The target is a bacterial protein with a MarR-type helix-turn-helix domain, a fold common among transcriptional regulators. Its site is formed by several helices and their connecting loops, and the starting design is a 73-residue minibinder.

Target: MQSTEGIQMADDDRLIYLIFTAQQKLRTHLGNVMMRKNIKVTPAQAGILFLLAEKGGRTMSELSQILSIDNSTITGLVDRLEKAGLVRRNASPHDRRASHVYVSPAGIQETEKAKRVVKKVNREIKDGFTAEELASFKKILESFFQKFNAASRQE

Starting design: MSERTRRRLQKIFDQAARDLGIAPFSDAHIERAYQHYRRQGYSDERIVQILDVEVNAKYGLQWGRLVGLLINR

Co-folded model of the target and the binder:
């Protein structure tokens, strides 16, 4: 059996498998880097903190709408961050029944650490490839938004 | 649902919660997800396969949306 030709071409033509595996490896790597750098948040939690650092005073419903993420997930993220002292909830000056979420100074610090790690990892994805290879890769990934968009089935 | 099926579903849902950094999904939440397909007549094995795909797709997408904020801003 000609191992070099058969192994690489035959086994790696499983694009569905490669896409799912690559995504899982990237998520695990990013979580591990955050842990090794003693960052107190997950990458997903850092995303919420970054949004709140840009503009505080958002409600859970506003966060859910901005991110297109269900309310239960947003609530779960905010609850964990509040328990960790990285956000706080205050009543709105315009609506005393709605609570608004603000990032704490500690939350800002964790967000900046996380942002540097995520940007470094994004650069690591690019390392070792030409600009043409990366442009082709991005084009292929972006084609999924059009080919497999749930809204396009209504067309 | 069998104890084996319960453990497999718990594992699937727990991983999604850990990746996002939220509290584990409640037993009631997982039971409702199971019953949705059980009422349609799917076997336990099939339900585990369906929910493995659905849970990973839904919360993987949410993970990507949240992490993407850190790169573009």
């Amino acid at each position: 059996m000609q191992s070099t030709e058969g192994i690489q071409m035959a086994d790696d033509d499983r694009l569905i498998y490669l896409i799912f595996t690559a995504q899982q490896k990237l998520r695990t790597h990013l979580g591990n880097v955050m842990m090794r750098k003693n960052i107190k948040v997950t990458p997903a939690q850092a995303g919420i903190l970054f949004l709140l650092a840009e503009k505080g005073g958002r409600t859970m419903s506003e966060l859910s709408q901005i991110l297109s993420i269900d309310n239960s997930t947003i609530t779960g993220l905010v609850d964990r961050l509040e328990k960790a002292g990285l956000v706080r909830r205050n009543a709105s000056p315009h609506d005393r029944r709605a609570s608004h979420v603000y990032v704490s100074p500690a939350g800002i610090q964790e967000t900046e650490k996380a942002k540097r790690v995520v940007k470094k990892v994004n650069r690591e994805i690019k390392d070792g490839f030409t600009a043409e290879e990366l442009a082709s890769f991005k084009k292929i990934l972006e084609s999924f938004f059009q080919k497999f968009n749930a809204a396009s089935r209504q067309e | 649902m069998s104890e084996r099926t319960r453990r497999r579903l718990q594992k699937i849902f727990d991983q999604a919660a850990r990746d996002l950094g939220i509290a584990p999904f409640s037993d009631a939440h997982i039971e409702r997800a199971y019953q949705h397909y059980r009422r349609q007549g799917y076997s336990d094995e099939r339900i585990v396969q369906i929910l493995d795909v659905e849970v990973n797709a839904k919360y993987g997408l949410q993970w990507g949306r949240l992490v993407g904020l850190l790169i573009n801003r």

The binder's third helix lies against a largely nonpolar surface that includes target P43, A44, G47, I48, F50 and V118, while the end of its first helix and the following loop reach target R27, T42, Q45, G76 and L77. All structures and binding outcomes here are computed, not measured. Each mutant is built on the working design, the best so far, and every mutation is in the binder.

Applied to this binder, Q10->R is predicted to be neutral for binding the target. Neither side chain makes a lasting target contact from this spot in the first helix, so the added charge apparently finds no partner.

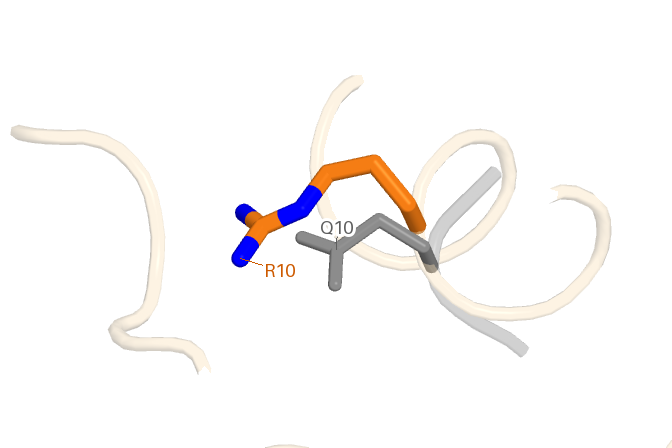
Q10->R, with no target residue near enough to draw; close-ups show the old side chain in gray, the new one in orange and target residues in blue. These views use one predicted model apiece and draw its polar contacts as dashes; the text goes by what most predictions agree on, which may be fewer bonds.

Applied to the working design, Y59->R disfavors binding in the prediction. The tyrosine, in the third helix, only grazes target T73, and the arginine mutant cannot be placed reliably on the target. So faint a contact does not explain the loss.

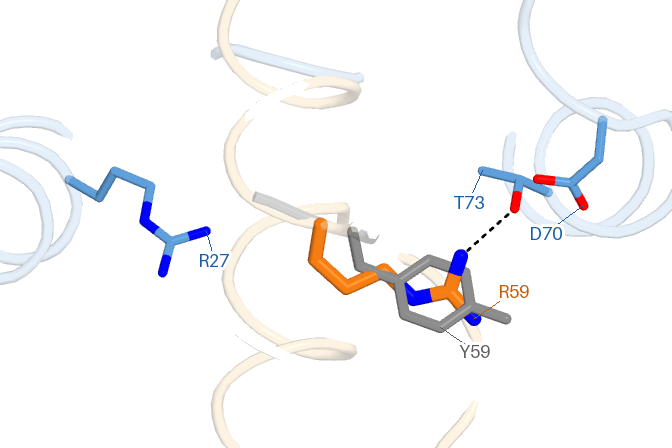
Y59->R with target R27, D70 and T73.

In the binder's third helix, W63->Y weakens predicted binding. Tryptophan rests against target R27 and L30, whereas tyrosine keeps R27 and trades L30 for P43. The larger indole ring probably covers this patch better.

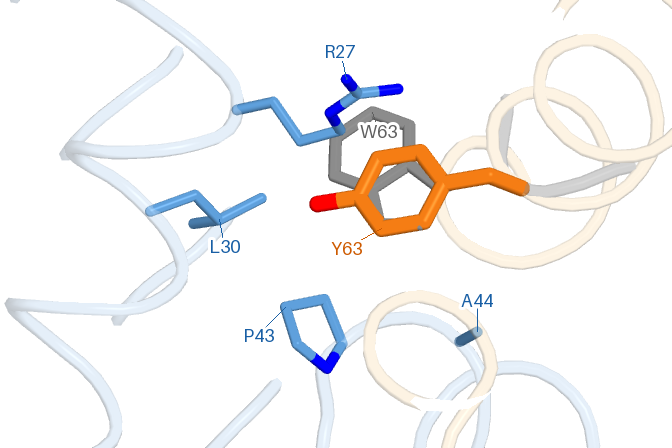
W63->Y with target R27, L30, P43 and A44.

In silico, the Q62->Y mutant's affinity improves over the working design. Glutamine, in the third helix, touches target I69 and T73 and hydrogen-bonds to T73. Tyrosine still touches both, adds target D70 and moves the hydrogen bond there. A broad ring with a polar tip seems to suit this mixed surface, and Y62 is carried forward.

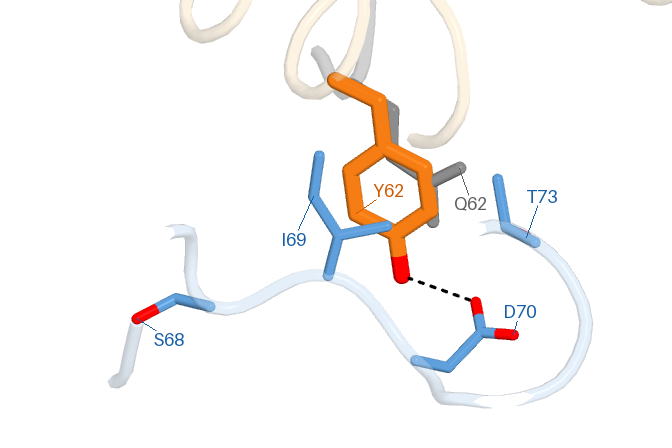
Q62->Y with target S68, I69, D70 and T73.

There is reason to expect that R18->Q, G21->V, L66->Y and L70->N together make binding much weaker. No reliable complex emerges. Beforehand, binder R18 brushes target T42, G21 hydrogen-bonds through its backbone to target Q45, and the two leucines cover the nonpolar surface around target A44, I48, F50 and V118. Added bulk or polarity could disturb that fit, but no single mutation can be blamed.

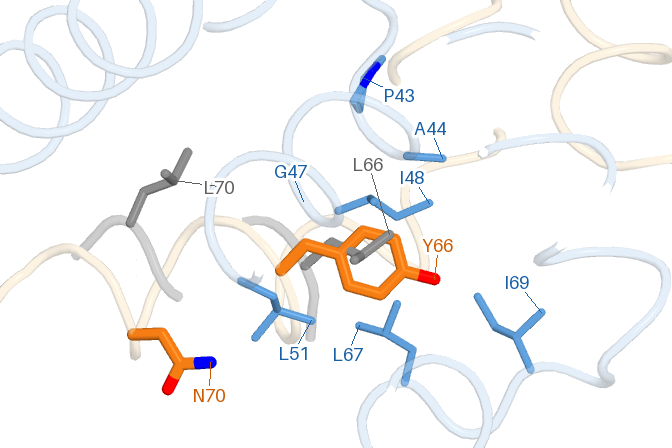
L66->Y and L70->N with target residues including A44, G47, I48 and I69.

The L66->I mutant is predicted to bind the target worse. Isoleucine retains leucine's contacts with target A44, I48, L67 and I69 and adds G47, while binder L69 shifts from target G47 to L51. The contacts alone do not explain the decline, though branching next to the backbone may fit this helical position less well.

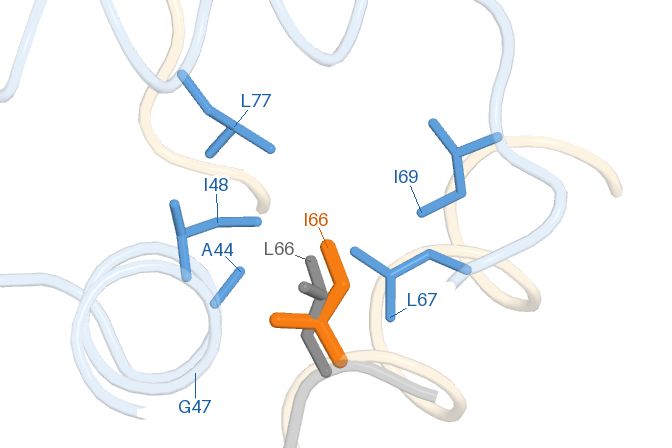
L66->I with target A44, G47, I48, L67, I69 and L77.

Y62->G is predicted to be strongly detrimental to binding. Glycine gives up the ring's packing and its hydrogen bond to target D70, leaving only a faint touch on target I69. The hydrogen bonds from binder L20 to target T42 and from binder R65 to target S68 also vanish, suggesting that the tyrosine helps seat the wider interface.

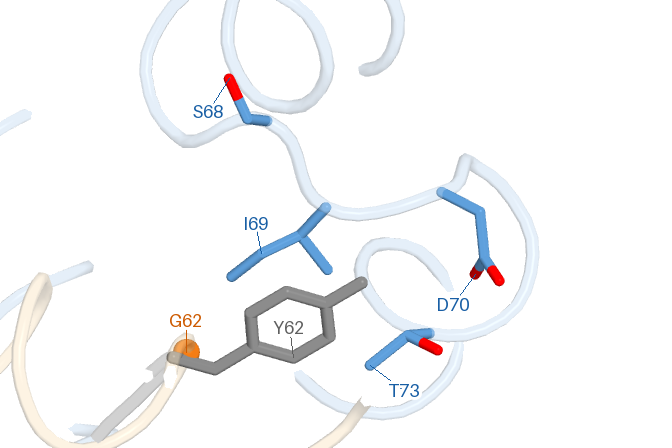
Y62->G with target S68, I69, D70 and T73.

Applied to the working design, Y59->W disfavors modelled binding. Tryptophan leans more fully on target T73 than tyrosine does, but binder L70 loses contact with target K115. Since arginine also fares worse, tyrosine may have a structural role here that its target contacts do not reveal.

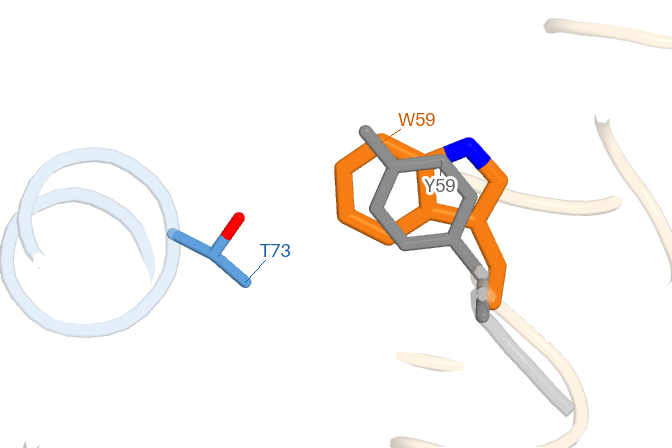
Y59->W with target T73.

At the binder's C-terminus, R73->L leaves predicted binding about as it is. Arginine lies against target F50 and forms a salt bridge with target E54, while leucine touches target K115 instead. The salt bridge may be worth little at a chain end, where water can compete for both charges.

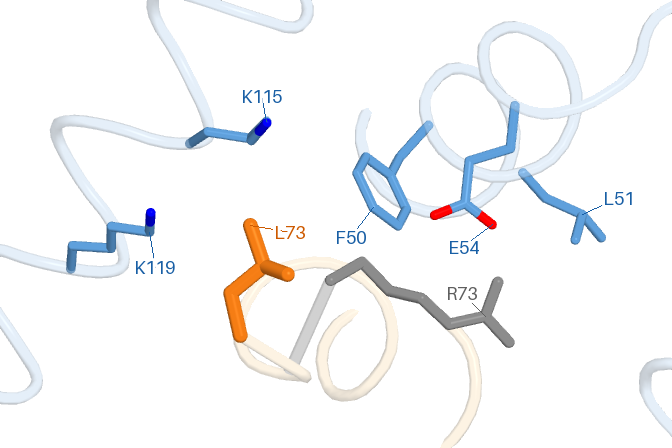
R73->L with target F50, L51, E54, K115 and K119.

In silico, the A23->D mutant's affinity rises above that of the working design. In the loop after the first helix, alanine hardly reaches target R80. Aspartate settles against it and forms salt bridges with target R80 and K83. Matching this positive patch plausibly outweighs the lost contact between binder L70 and target K115, and D23 is kept.

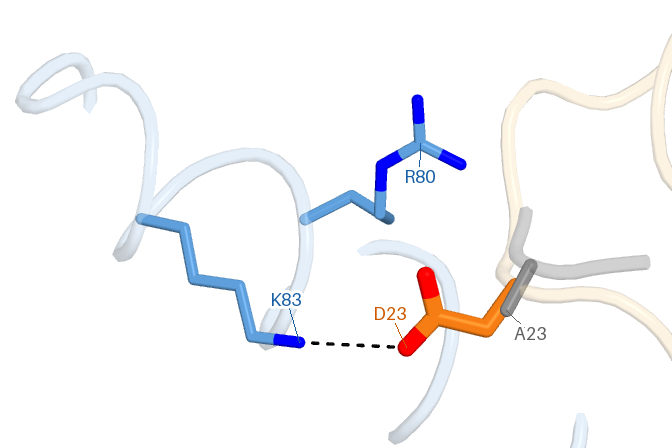
A23->D with target R80 and K83.

There is reason to expect that R73->Q makes binding neither stronger nor weaker. Glutamine gives up arginine's contacts with target F50 and E54 and finds no stable replacement. As with leucine, the terminal salt bridge appears dispensable.

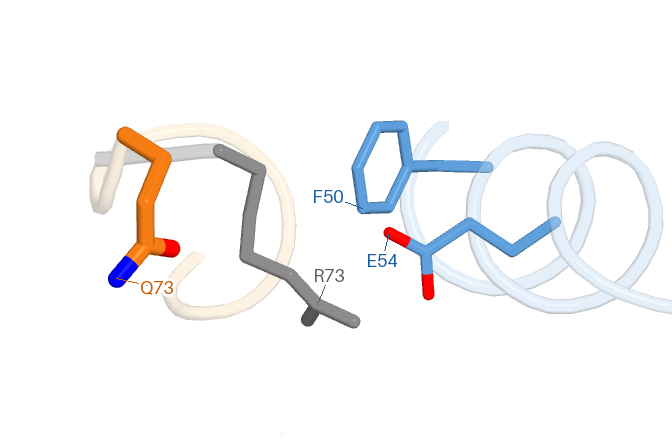
R73->Q with target F50 and E54.

The mutant combining R18->Q, L20->S, L66->Y and L69->I is predicted to bind far worse. Its placement is too uncertain to read contacts from. In the working design, binder L20 makes a backbone hydrogen bond to target T42, and both third-helix leucines meet target G47. The earlier combination also contains R18->Q and L66->Y, which casts suspicion on them without isolating either.

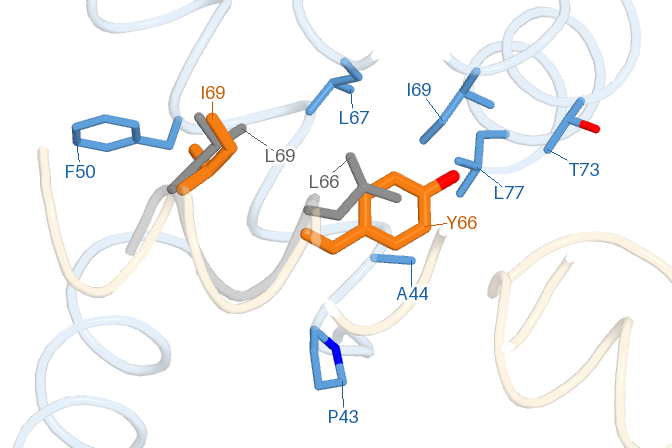
L66->Y and L69->I with target residues including A44, F50, L67 and I69.

Applied to this binder, L66->F is predicted to be highly detrimental to binding. Phenylalanine keeps leucine's partners, target A44, G47, I48, L67 and I69, and reaches L77 too, so lost contacts are not the explanation. Taken with isoleucine, this suggests a pocket that selects for leucine's shape, where simply being hydrophobic is insufficient.

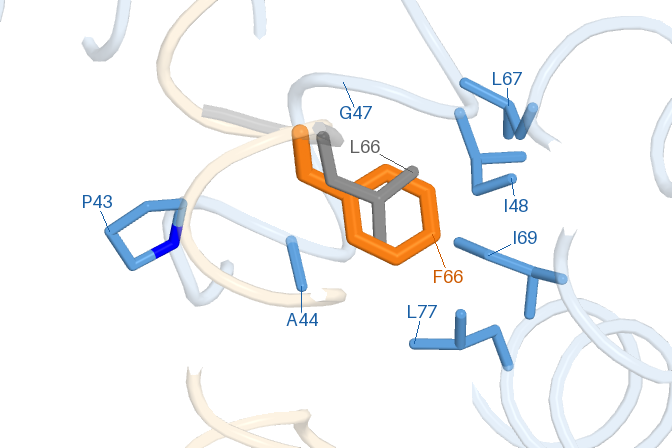
L66->F with target P43, A44, G47, I48, L67, I69 and L77.

Applied to the working design, H29->F is computed to be binding-neutral. Neither ring engages the target from the second helix. Binder D23 loses its salt bridge to target K83, hinting that this link is not essential.

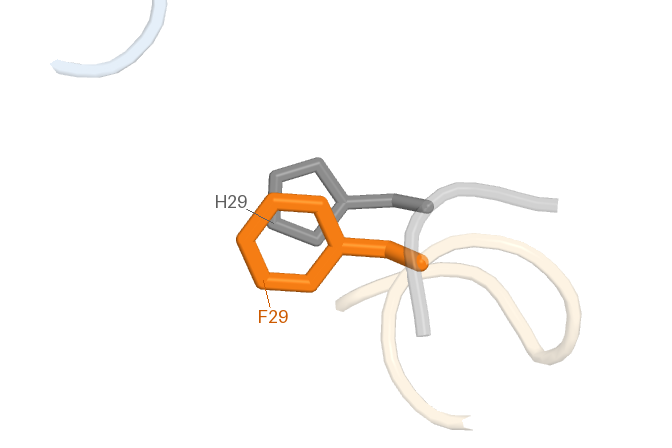
H29->F, with no target residue near enough to draw.

In the third helix, L61->Q leaves predicted binding essentially unchanged. Although it neighbors binder Y62, neither leucine nor glutamine holds a target contact, which probably explains the tolerance.

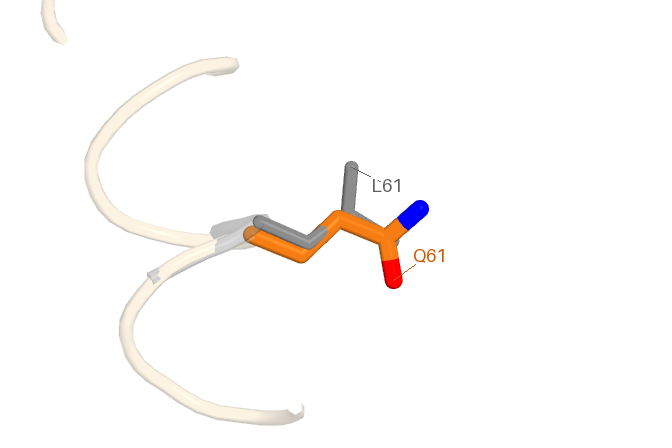
L61->Q, with no target residue close enough to show.

In silico, the affinity of the mutant with D23->Q, K58->R, R65->H and L69->S falls far below that of the working design. Binder Q23 loses the salt bridges to target R80 and K83, and R58 fails to keep lysine's bridge to target D70. Binder H65 hydrogen-bonds to the backbone of target L67 instead of S68, while S69 replaces nonpolar contact at target G47 with a hydrogen bond and touches L51. The lost charge pairs are a plausible cause, but the effects cannot be separated.

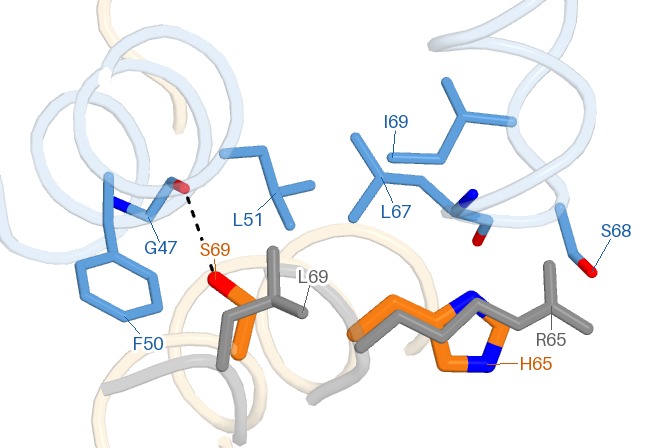
L69->S and R65->H with target G47, F50, L51, L67, S68 and I69.

There is reason to expect that I22->E, R65->Y, L66->M and L69->F jointly make binding much weaker. The prediction yields no dependable arrangement. Binder I22 normally lies against target G76 and L77, an unpromising place for a charge, and the other mutations reshape the helix face that meets the target from A44 and G47 across to S68. Any of them could contribute.

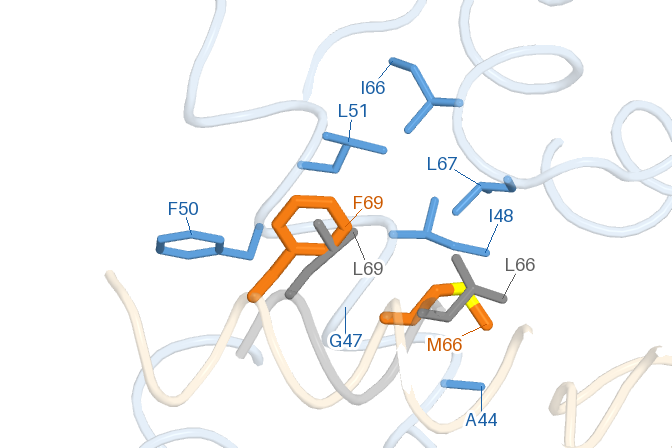
L66->M and L69->F with target residues including A44, G47, I48, F50 and L67.

The mutant with A16->P, L61->Q, I71->F and R73->Q is predicted to bind the target better. Binder positions 16 and 61 have no lasting target contact before or after. Phenylalanine takes over isoleucine's contacts with target V118 and N122, perhaps covering them more broadly. Binder Q73 now rests on target F50 and hydrogen-bonds to E54 and K115, while binder L66 loses touch with target L67. Because L61->Q and R73->Q are each neutral alone, the gain may come from I71->F, A16->P or the combination. All four are kept.

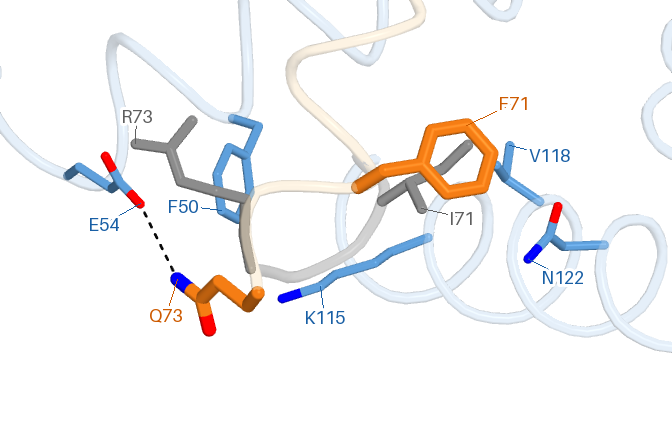
R73->Q and I71->F with target F50, E54, K115, V118 and N122.

The best design overall therefore carries A16->P, A23->D, L61->Q, Q62->Y, I71->F and R73->Q. It is predicted to bind far better than the start, with a confidently modelled interface.

Final design: MSERTRRRLQKIFDQPARDLGIDPFSDAHIERAYQHYRRQGYSDERIVQILDVEVNAKYGQYWGRLVGLLFNQ

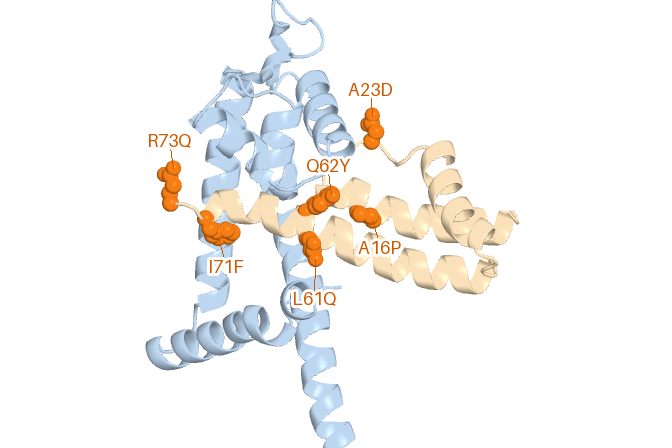
The final complex, with the target in pale blue, the binder in pale orange and side chains that differ from the start as orange spheres.

For this target, the predictions favor a well-fitted hydrophobic helix face with polar contacts around it. Binder position 66 prefers leucine against target A44, I48 and I69, position 63 prefers tryptophan over target R27 and L30, and position 62 prefers tyrosine, which combines packing with hydrogen bonding to target D70. Binder V67, L69, L70 and F71 extend the nonpolar face from target P43 to V118, though none is tested alone.

Among polar contacts, the clearest predicted gain comes from aspartate at binder position 23, facing target R80 and K83. The final model also retains salt bridges from binder D19 to target R27 and from binder K58 to target D70. Binder positions 10, 29, 61 and 73 tolerate the substitutions tried. The predictions argue against replacing binder Y59, shrinking Y62 or W63, or reshaping L66, even when the new side chain touches more of the target.